A lone tyrosine stands out in a largely polar, glutamate-rich patch on the target, a RidA family protein from Halobacteria. The binder is a nanobody directed at this patch. All structures and outcomes described here come from model predictions, not from experiments.

Target sequence: MRQIETSEVAPSSAPLSQAIVEGDLVFASGQIPREPDGTIITGDIKEQTAQVMENLSSILEESGSSLDNVIKSTVFLTDTEHFDGFNDMYAKYMNEPYPARSAFIVASLARTEIDVEVEVIAKIDE

Starting nanobody: QVQLVESGGGLVQAGGSLRLSCAASGYTSARLMIGWFRQAPGKEREGVAAMTRSGHLTLYADSVKGRFTISRDKGKNTVYLQMDSLKPEDTATYYCAARDVADDTLKYAQWGQGTQVTVSS

A model of the two together, with the target as the first chain:
Amino acid sequence: MRQIETSEVAPSSAPLSQAIVEGDLVFASGQIPREPDGTIITGDIKEQTAQVMENLSSILEESGSSLDNVIKSTVFLTDTEHFDGFNDMYAKYMNEPYPARSAFIVASLARTEIDVEVEVIAKIDE
Amino acid sequence: QVQLVESGGGLVQAGGSLRLSCAASGYTSARLMIGWFRQAPGKEREGVAAMTRSGHLTLYADSVKGRFTISRDKGKNTVYLQMDSLKPEDTATYYCAARDVADDTLKYAQWGQGTQVTVSS
């Protein structure tokens, strides 16, 4: 089990790792729309999603993987109205074949000013 | 505002290589897309390549695909354009520019001063 950390993503004081590598799998913690300096993006869903996907990309690259190697995405949104904007921005980052995906509407995320969180499982190509 | 400074232009023989740099300073976010454009005398400016800070979202013009590679330094806001197998038709002033990935207009709002690349036959 190997812990992953990159300065391209803001550090957390919570008891979590940005990602864990076990074998050829990467388990990335759910990312919120936080910039590397810790600033929370509270703009529209496309702005928030872009920041989330950039954070995931940075973590996966540090892990020896990439967004192209994601096999499962789990998406948390705060309102059904966000689905279209989320999907539009998400699709800019993902390539076919798309990962398996679950998407949920939740009552709240850990920060009430954000509307999206995404976690992923990815493979490391040999 | 983001400030962009290009460097690395020059004179090179056909078939040669050149590496351009675009240093970004000021406020920059992970979702900032930095692109390279070029303009030859008498021609319209055209997009060449672009990438986000994470490097995942990359784009290339068909005319340079396979010959040019865009990349960045980890931890720094510097984007590079490696230009290999250069041809005389690659002669142009090369500009870097920045936009937000979330901006659907695709308008680049911040531009560098440009650096000249001349490819002799």

Residues are numbered sequentially along each chain, not by an antibody scheme. At the start, Arg31 in the binder's CDR1 forms salt bridges with target Glu35 and Glu47. CDR2 hydrogen-bonds to target Glu54, and Asp104 in CDR3 pairs with target Lys46.

## Variant 1: R99G

R99G is worth a look, because it impairs predicted binding. Arg99 in CDR3 has no consistent contact with the target, yet the glycine variant cannot be docked reliably. The contacts do not explain this, although glycine may loosen the loop. The starting sequence remains the working design.

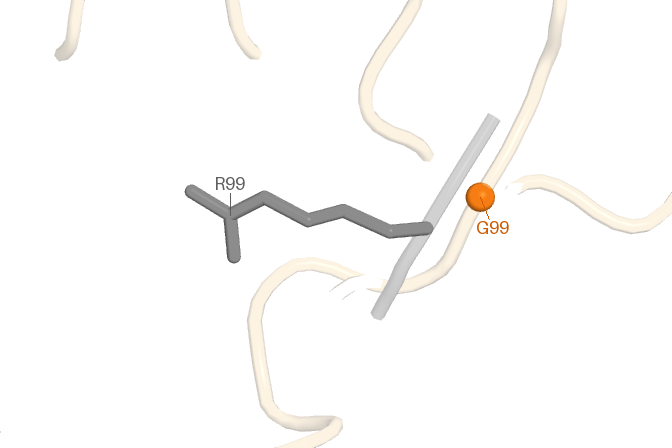
R99G is shown with no target residue near enough to draw; in the close-ups, old side chains are gray, new ones orange and target residues blue. Dashes in these pictures mark polar contacts in a single prediction; a bond that most other predictions lack is treated as absent in the text.

## Variant 2: A30S+R53Y+L106G

In this model, A30S+R53Y+L106G appears to leave binding about the same. Binder Ser30 keeps contact with target Pro36 and exchanges packing on Glu54 for a hydrogen bond to Gln51. Binder Tyr53 replaces a salt bridge to target Glu8 with hydrogen bonding and packing, while position 106 stays out of contact. Binder Arg31 loses its bridge to target Glu35, so gains and losses may cancel. Nothing is carried forward.

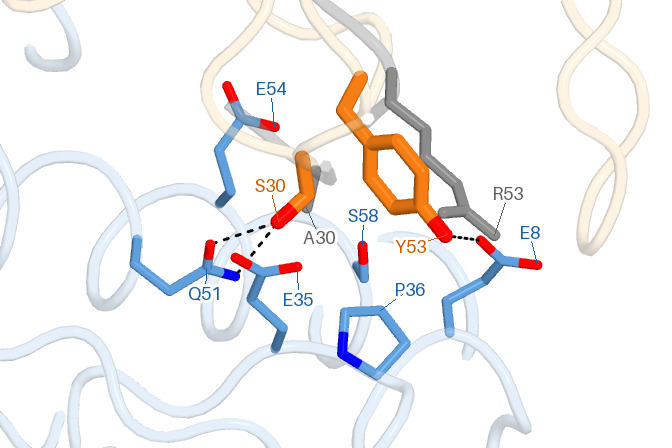
R53Y and A30S are shown with target Glu8, Pro36, Gln51 and Glu54.

## Variant 3: H56Y

In the H56Y variant, predicted recognition of the target is poorer. His56 in CDR2 rests against target Leu67 and Tyr93 and hydrogen-bonds to the Tyr93 backbone. With tyrosine, no dependable binding mode emerges, perhaps because the larger ring does not fit. The working design keeps histidine.

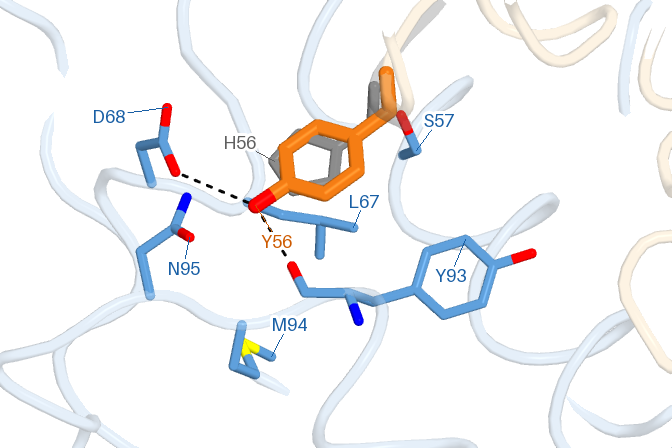
H56Y is shown with target Ser57, Leu67 and Tyr93.

## Variant 4: Y108K

Y108K merits attention, because it improves predicted binding. Neither residue at this CDR3 position contacts the target consistently, so the effect is presumably indirect. The nanobody shifts: its Arg31 gains a hydrogen bond to target Gln51, and its His56 bonds to target Glu54 and Ser57. Binder Arg53 loses its salt bridge to target Glu8, and binder Thr52 and Ser54 give up some contact with target Glu54. Lys108 enters the working design.

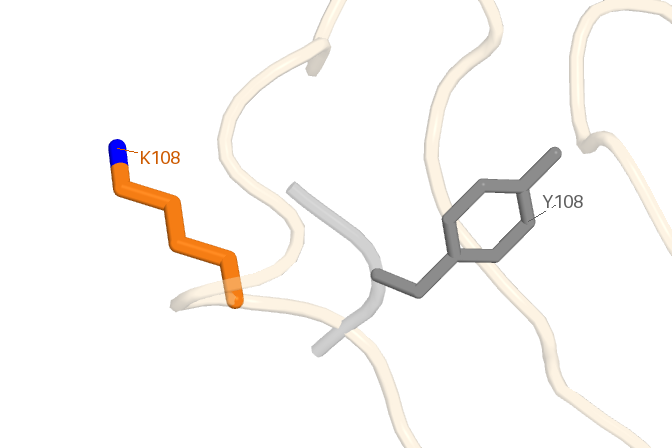
Y108K is shown with the old binder laid onto the new pose and no target residue near enough to draw.

## Variant 5: H56Y+D100R

In this model, H56Y+D100R appears to leave the nanobody far worse at binding. Beforehand, binder His56 hydrogen-bonds to target Glu54 and Ser57, and binder Asp100 lies near the like-charged target Glu47. Arginine might seem to suit that neighbor, but the variant has no reliable placement and is dropped. H56Y was already unfavorable alone, and the share due to D100R is unknown.

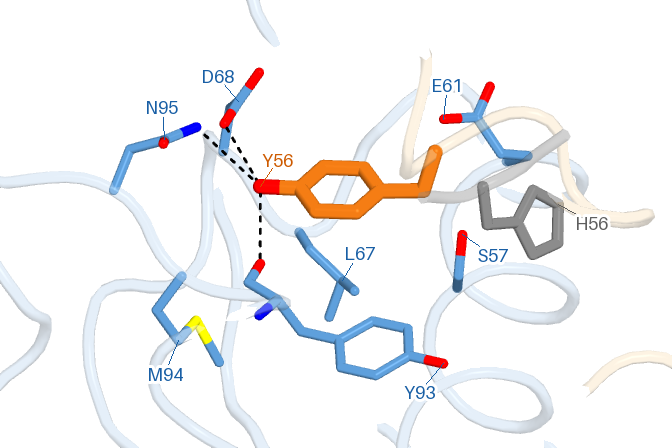
H56Y is shown with target Ser57, Glu61, Leu67 and Tyr93.

## Variant 6: V101I

In the V101I variant, computed recognition of the target is far poorer. Val101 in CDR3 lies against target Met89. Isoleucine adds only a methylene group, yet the modelled complex becomes uncertain, a result the contacts do not explain. The working design is unchanged.

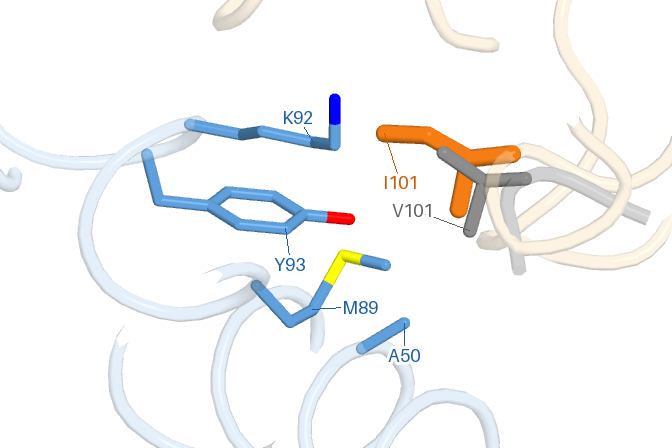
V101I is shown with target Ala50, Met89, Lys92 and Tyr93.

## Variant 7: A30Q+H56S

A30Q+H56S is of interest, because it strengthens predicted binding. In CDR1, Ala30 only grazes target Glu54. The longer, polar Gln30 hydrogen-bonds to target Gln51 and to the side chain and backbone of Glu8, while lying against Pro36 and Glu54.

Binder Ser56 keeps the bond to target Glu54 and trades contact with Ser57 and Ser58 for Tyr93, which binder Leu57 no longer touches. Both replacements are carried forward, though this variant cannot separate their effects.

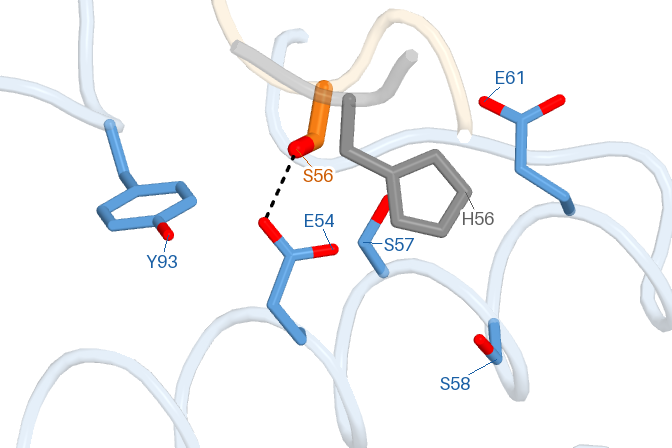
H56S is shown with target Glu54, Ser57, Ser58 and Tyr93.

## Variant 8: R53F+D100S+V101I

In this model, R53F+D100S+V101I appears to make the nanobody better at binding. Binder Ser100 hydrogen-bonds to target Glu47, where aspartate presented a like charge. Binder Ile101 reaches beyond target Met89 to Lys92 and Tyr93, and binder Leu57 regains Tyr93. Position 53 has no lasting contact before or after, and binder Asp103 now lies near target Glu47.

All three replacements are kept. Because V101I alone was strongly unfavorable, its effect evidently depends on context, possibly on the neighboring serine.

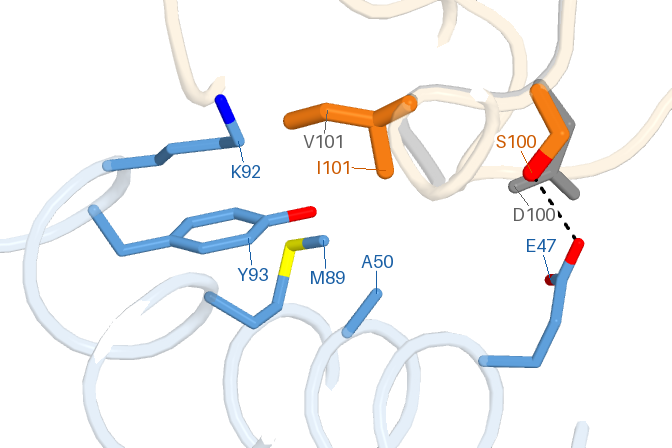
V101I and D100S are shown with target Glu47, Met89, Lys92 and Tyr93.

## Variant 9: S56H

In the S56H variant, predicted recognition is essentially intact. Binder His56 hydrogen-bonds to target Glu54 as serine does, and its added packing against Glu54, Ser57 and Ser58 brings no clear benefit. This reversal suggests that Gln30 supplied most of the gain from A30Q+H56S. Ser56 stays.

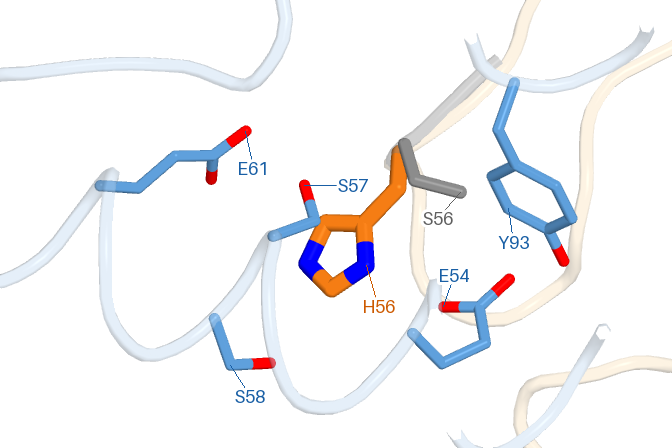
S56H is shown with target Glu54, Ser57 and Ser58.

## Variant 10: L57E

L57E is worth a look, because it severely impairs predicted binding. Leu57 in CDR2 leans on target Lys92 and Tyr93. Glutamate could in principle pair with the lysine, but no convincing complex results. The position probably needs a nonpolar surface against the lysine's carbon chain and the tyrosine ring, and leucine is retained.

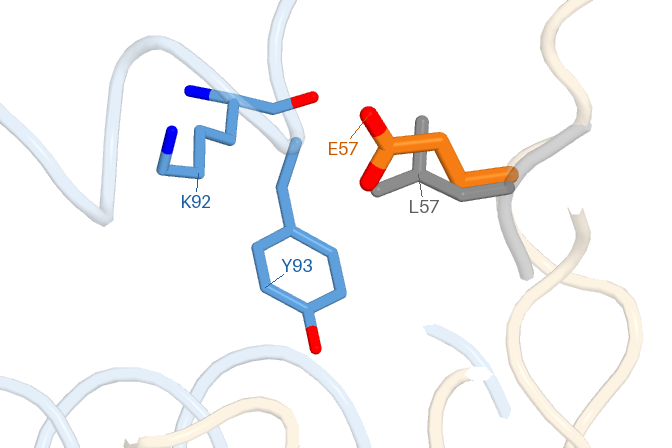
L57E is laid onto the earlier design's pose, beside target Lys92 and Tyr93.

## Variant 11: R31Y

In this model, R31Y appears to leave binding far weaker. Binder Arg31 bridges target Glu35 and Glu47 and hydrogen-bonds to Gln51. Tyrosine still fits against target Glu47, Ala50, Gln51 and Glu54 but makes none of those polar interactions, and binder Gln30 loses its bond to the target Glu8 backbone. Packing seems unable to replace charge pairing in this acidic region, and Arg31 stays.

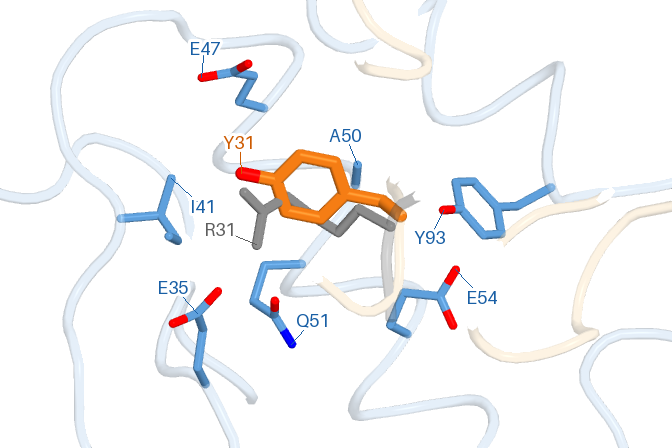
R31Y is shown with target Glu35, Glu47, Ala50, Gln51 and Glu54.

## Variant 12: Y27N+D104Y

In the Y27N+D104Y variant, modelled recognition is much poorer. Binder Tyr27 hydrogen-bonds to target Glu35, and binder Asp104 forms a salt bridge with target Lys46. Asparagine may be too short for the first role, and tyrosine lacks the charge for the second. Either could explain why the nanobody's position becomes uncertain, and neither is kept.

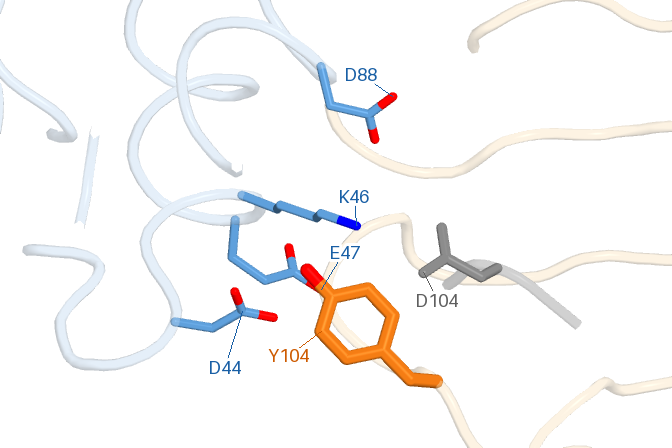
D104Y is laid onto the earlier design's pose, beside target Asp44, Lys46, Glu47 and Asp88.

## Variant 13: T52I

T52I merits attention, because it weakens predicted binding. Thr52 in CDR2 only brushes target Glu54 and Tyr93, whereas isoleucine settles against Tyr93. That added contact does not account for the loss, though a small polar residue may be better suited beside the glutamate. Threonine is retained.

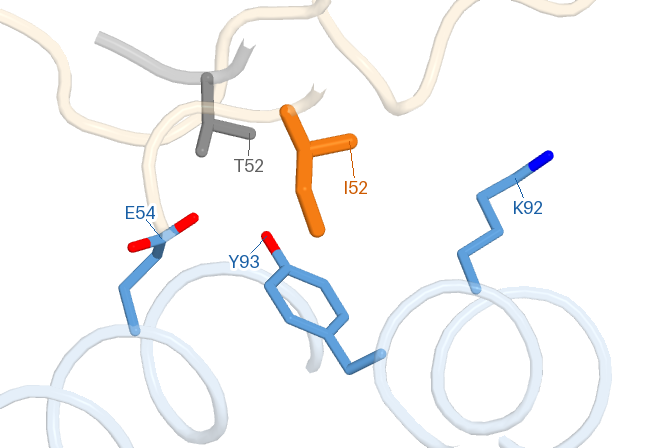
T52I is shown with target Glu54, Lys92 and Tyr93.

## Variant 14: I101M

In this model, I101M appears to make the nanobody worse at binding. Methionine touches target Met89, Lys92 and Tyr93, just as isoleucine does. Target Lys92 gains a salt bridge with binder Asp104 but loses contact with binder Leu57. The contacts give no clear cause, although flexible methionine may cost more to hold in place. Ile101 stays.

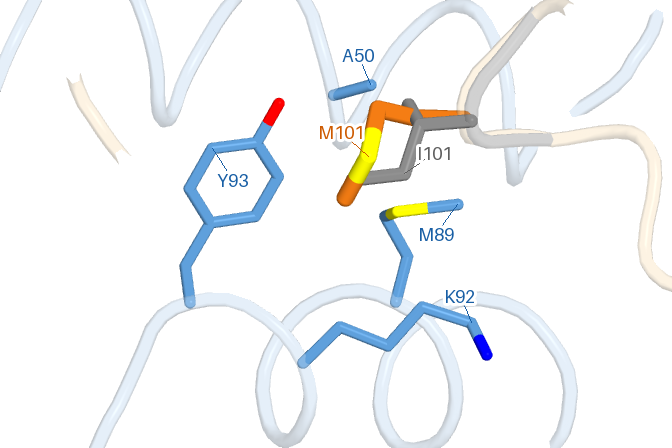
I101M is shown with target Ala50, Met89, Lys92 and Tyr93.

## Variant 15: S29Y

In the S29Y variant, predicted recognition of the target is better. Serine and tyrosine at this CDR1 position both only skim target Glu35, so the benefit is probably indirect. Binder Arg31 gains packing against target Glu54, and binder Asp103 no longer sits close to target Glu47, which may ease repulsion. Tyr29 joins the working design.

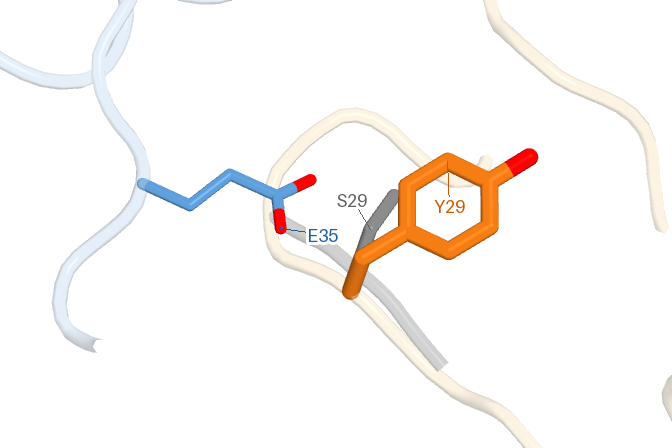
S29Y is shown with target Glu35.

## Variant 16: R31K+T52L+S100Y

R31K+T52L+S100Y is of interest, because it sharply reduces predicted binding. No trustworthy arrangement of the complex is found. Lysine keeps the charge of binder Arg31 but lacks the broad guanidinium group suited to engaging target Glu35, Glu47 and Gln51 together. Binder Leu52 adds bulk near target Tyr93, and Tyr100 replaces the small serine bonded to target Glu47. Their effects cannot be separated, and none is adopted.

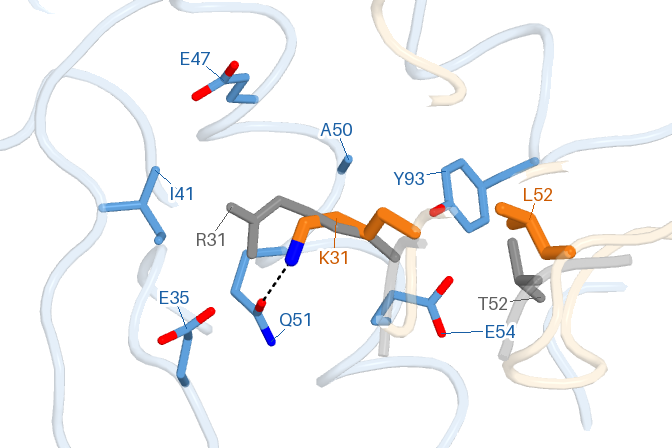
R31K and T52L are shown with target Glu35, Glu47, Gln51, Glu54 and Tyr93.

## Variant 17: I101G

In this model, I101G appears to leave binding much weaker. Glycine removes the CDR3 side chain that covers target Met89, Lys92 and Tyr93, and the nanobody no longer docks convincingly. Lost nonpolar contact and a looser loop are both plausible causes. Isoleucine is retained.

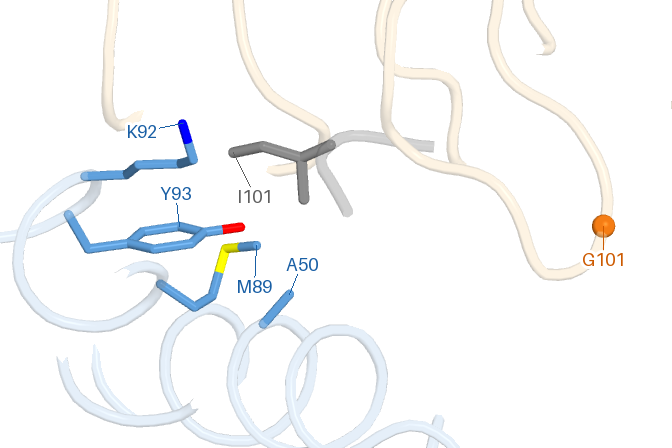
I101G is laid onto the earlier design's pose, beside target Ala50, Met89, Lys92 and Tyr93.

## Final design

The best design overall carries S29Y+A30Q+R53F+H56S+D100S+V101I+Y108K. Its predicted binding is far better than that of the starting nanobody, and its interface is modelled with confidence.

Final sequence: QVQLVESGGGLVQAGGSLRLSCAASGYTYQRLMIGWFRQAPGKEREGVAAMTFSGSLTLYADSVKGRFTISRDKGKNTVYLQMDSLKPEDTATYYCAARSIADDTLKKAQWGQGTQVTVSS

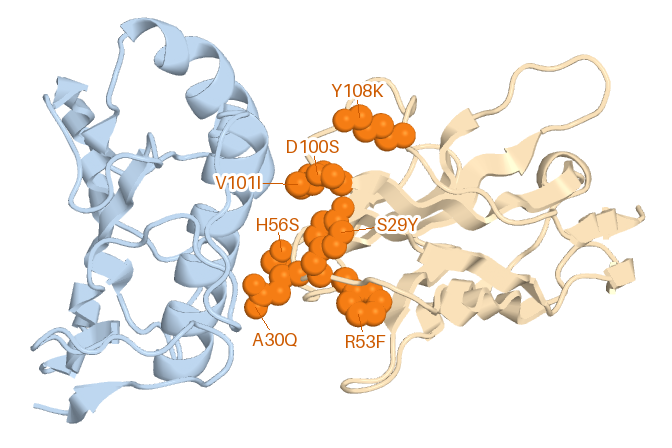
The whole final complex is shown with the target in pale blue, the binder in pale orange and the side chains that differ from the start as orange spheres.

## What the predictions favor

Against the target's acidic region, the predictions favor positive charge and hydrogen-bond donors. Binder Arg31 is central, pairing with target Glu35 and Glu47. Nearby, binder Gln30 reaches target Glu8 and Gln51, and binder Tyr27 bonds to target Glu35. Small hydroxyl side chains at binder positions 54 and 56 meet target Glu54, with histidine serving about equally at 56, and serine at 100 meets target Glu47.

Around target Met89, Lys92 and Tyr93, the predictions favor branched nonpolar side chains, namely binder Leu57 and Ile101, although isoleucine is favored only in company with other replacements. Negative charge fits at binder Asp104, which pairs with target Lys46 and Lys92 despite the nearby Asp88. Binder Tyr29 and Lys108 appear to help indirectly.

The binder replacements to avoid, on these predictions, are tyrosine at 31 or 56, isoleucine at 52, glutamate at 57, methionine at 101, and glycine at 99 or 101.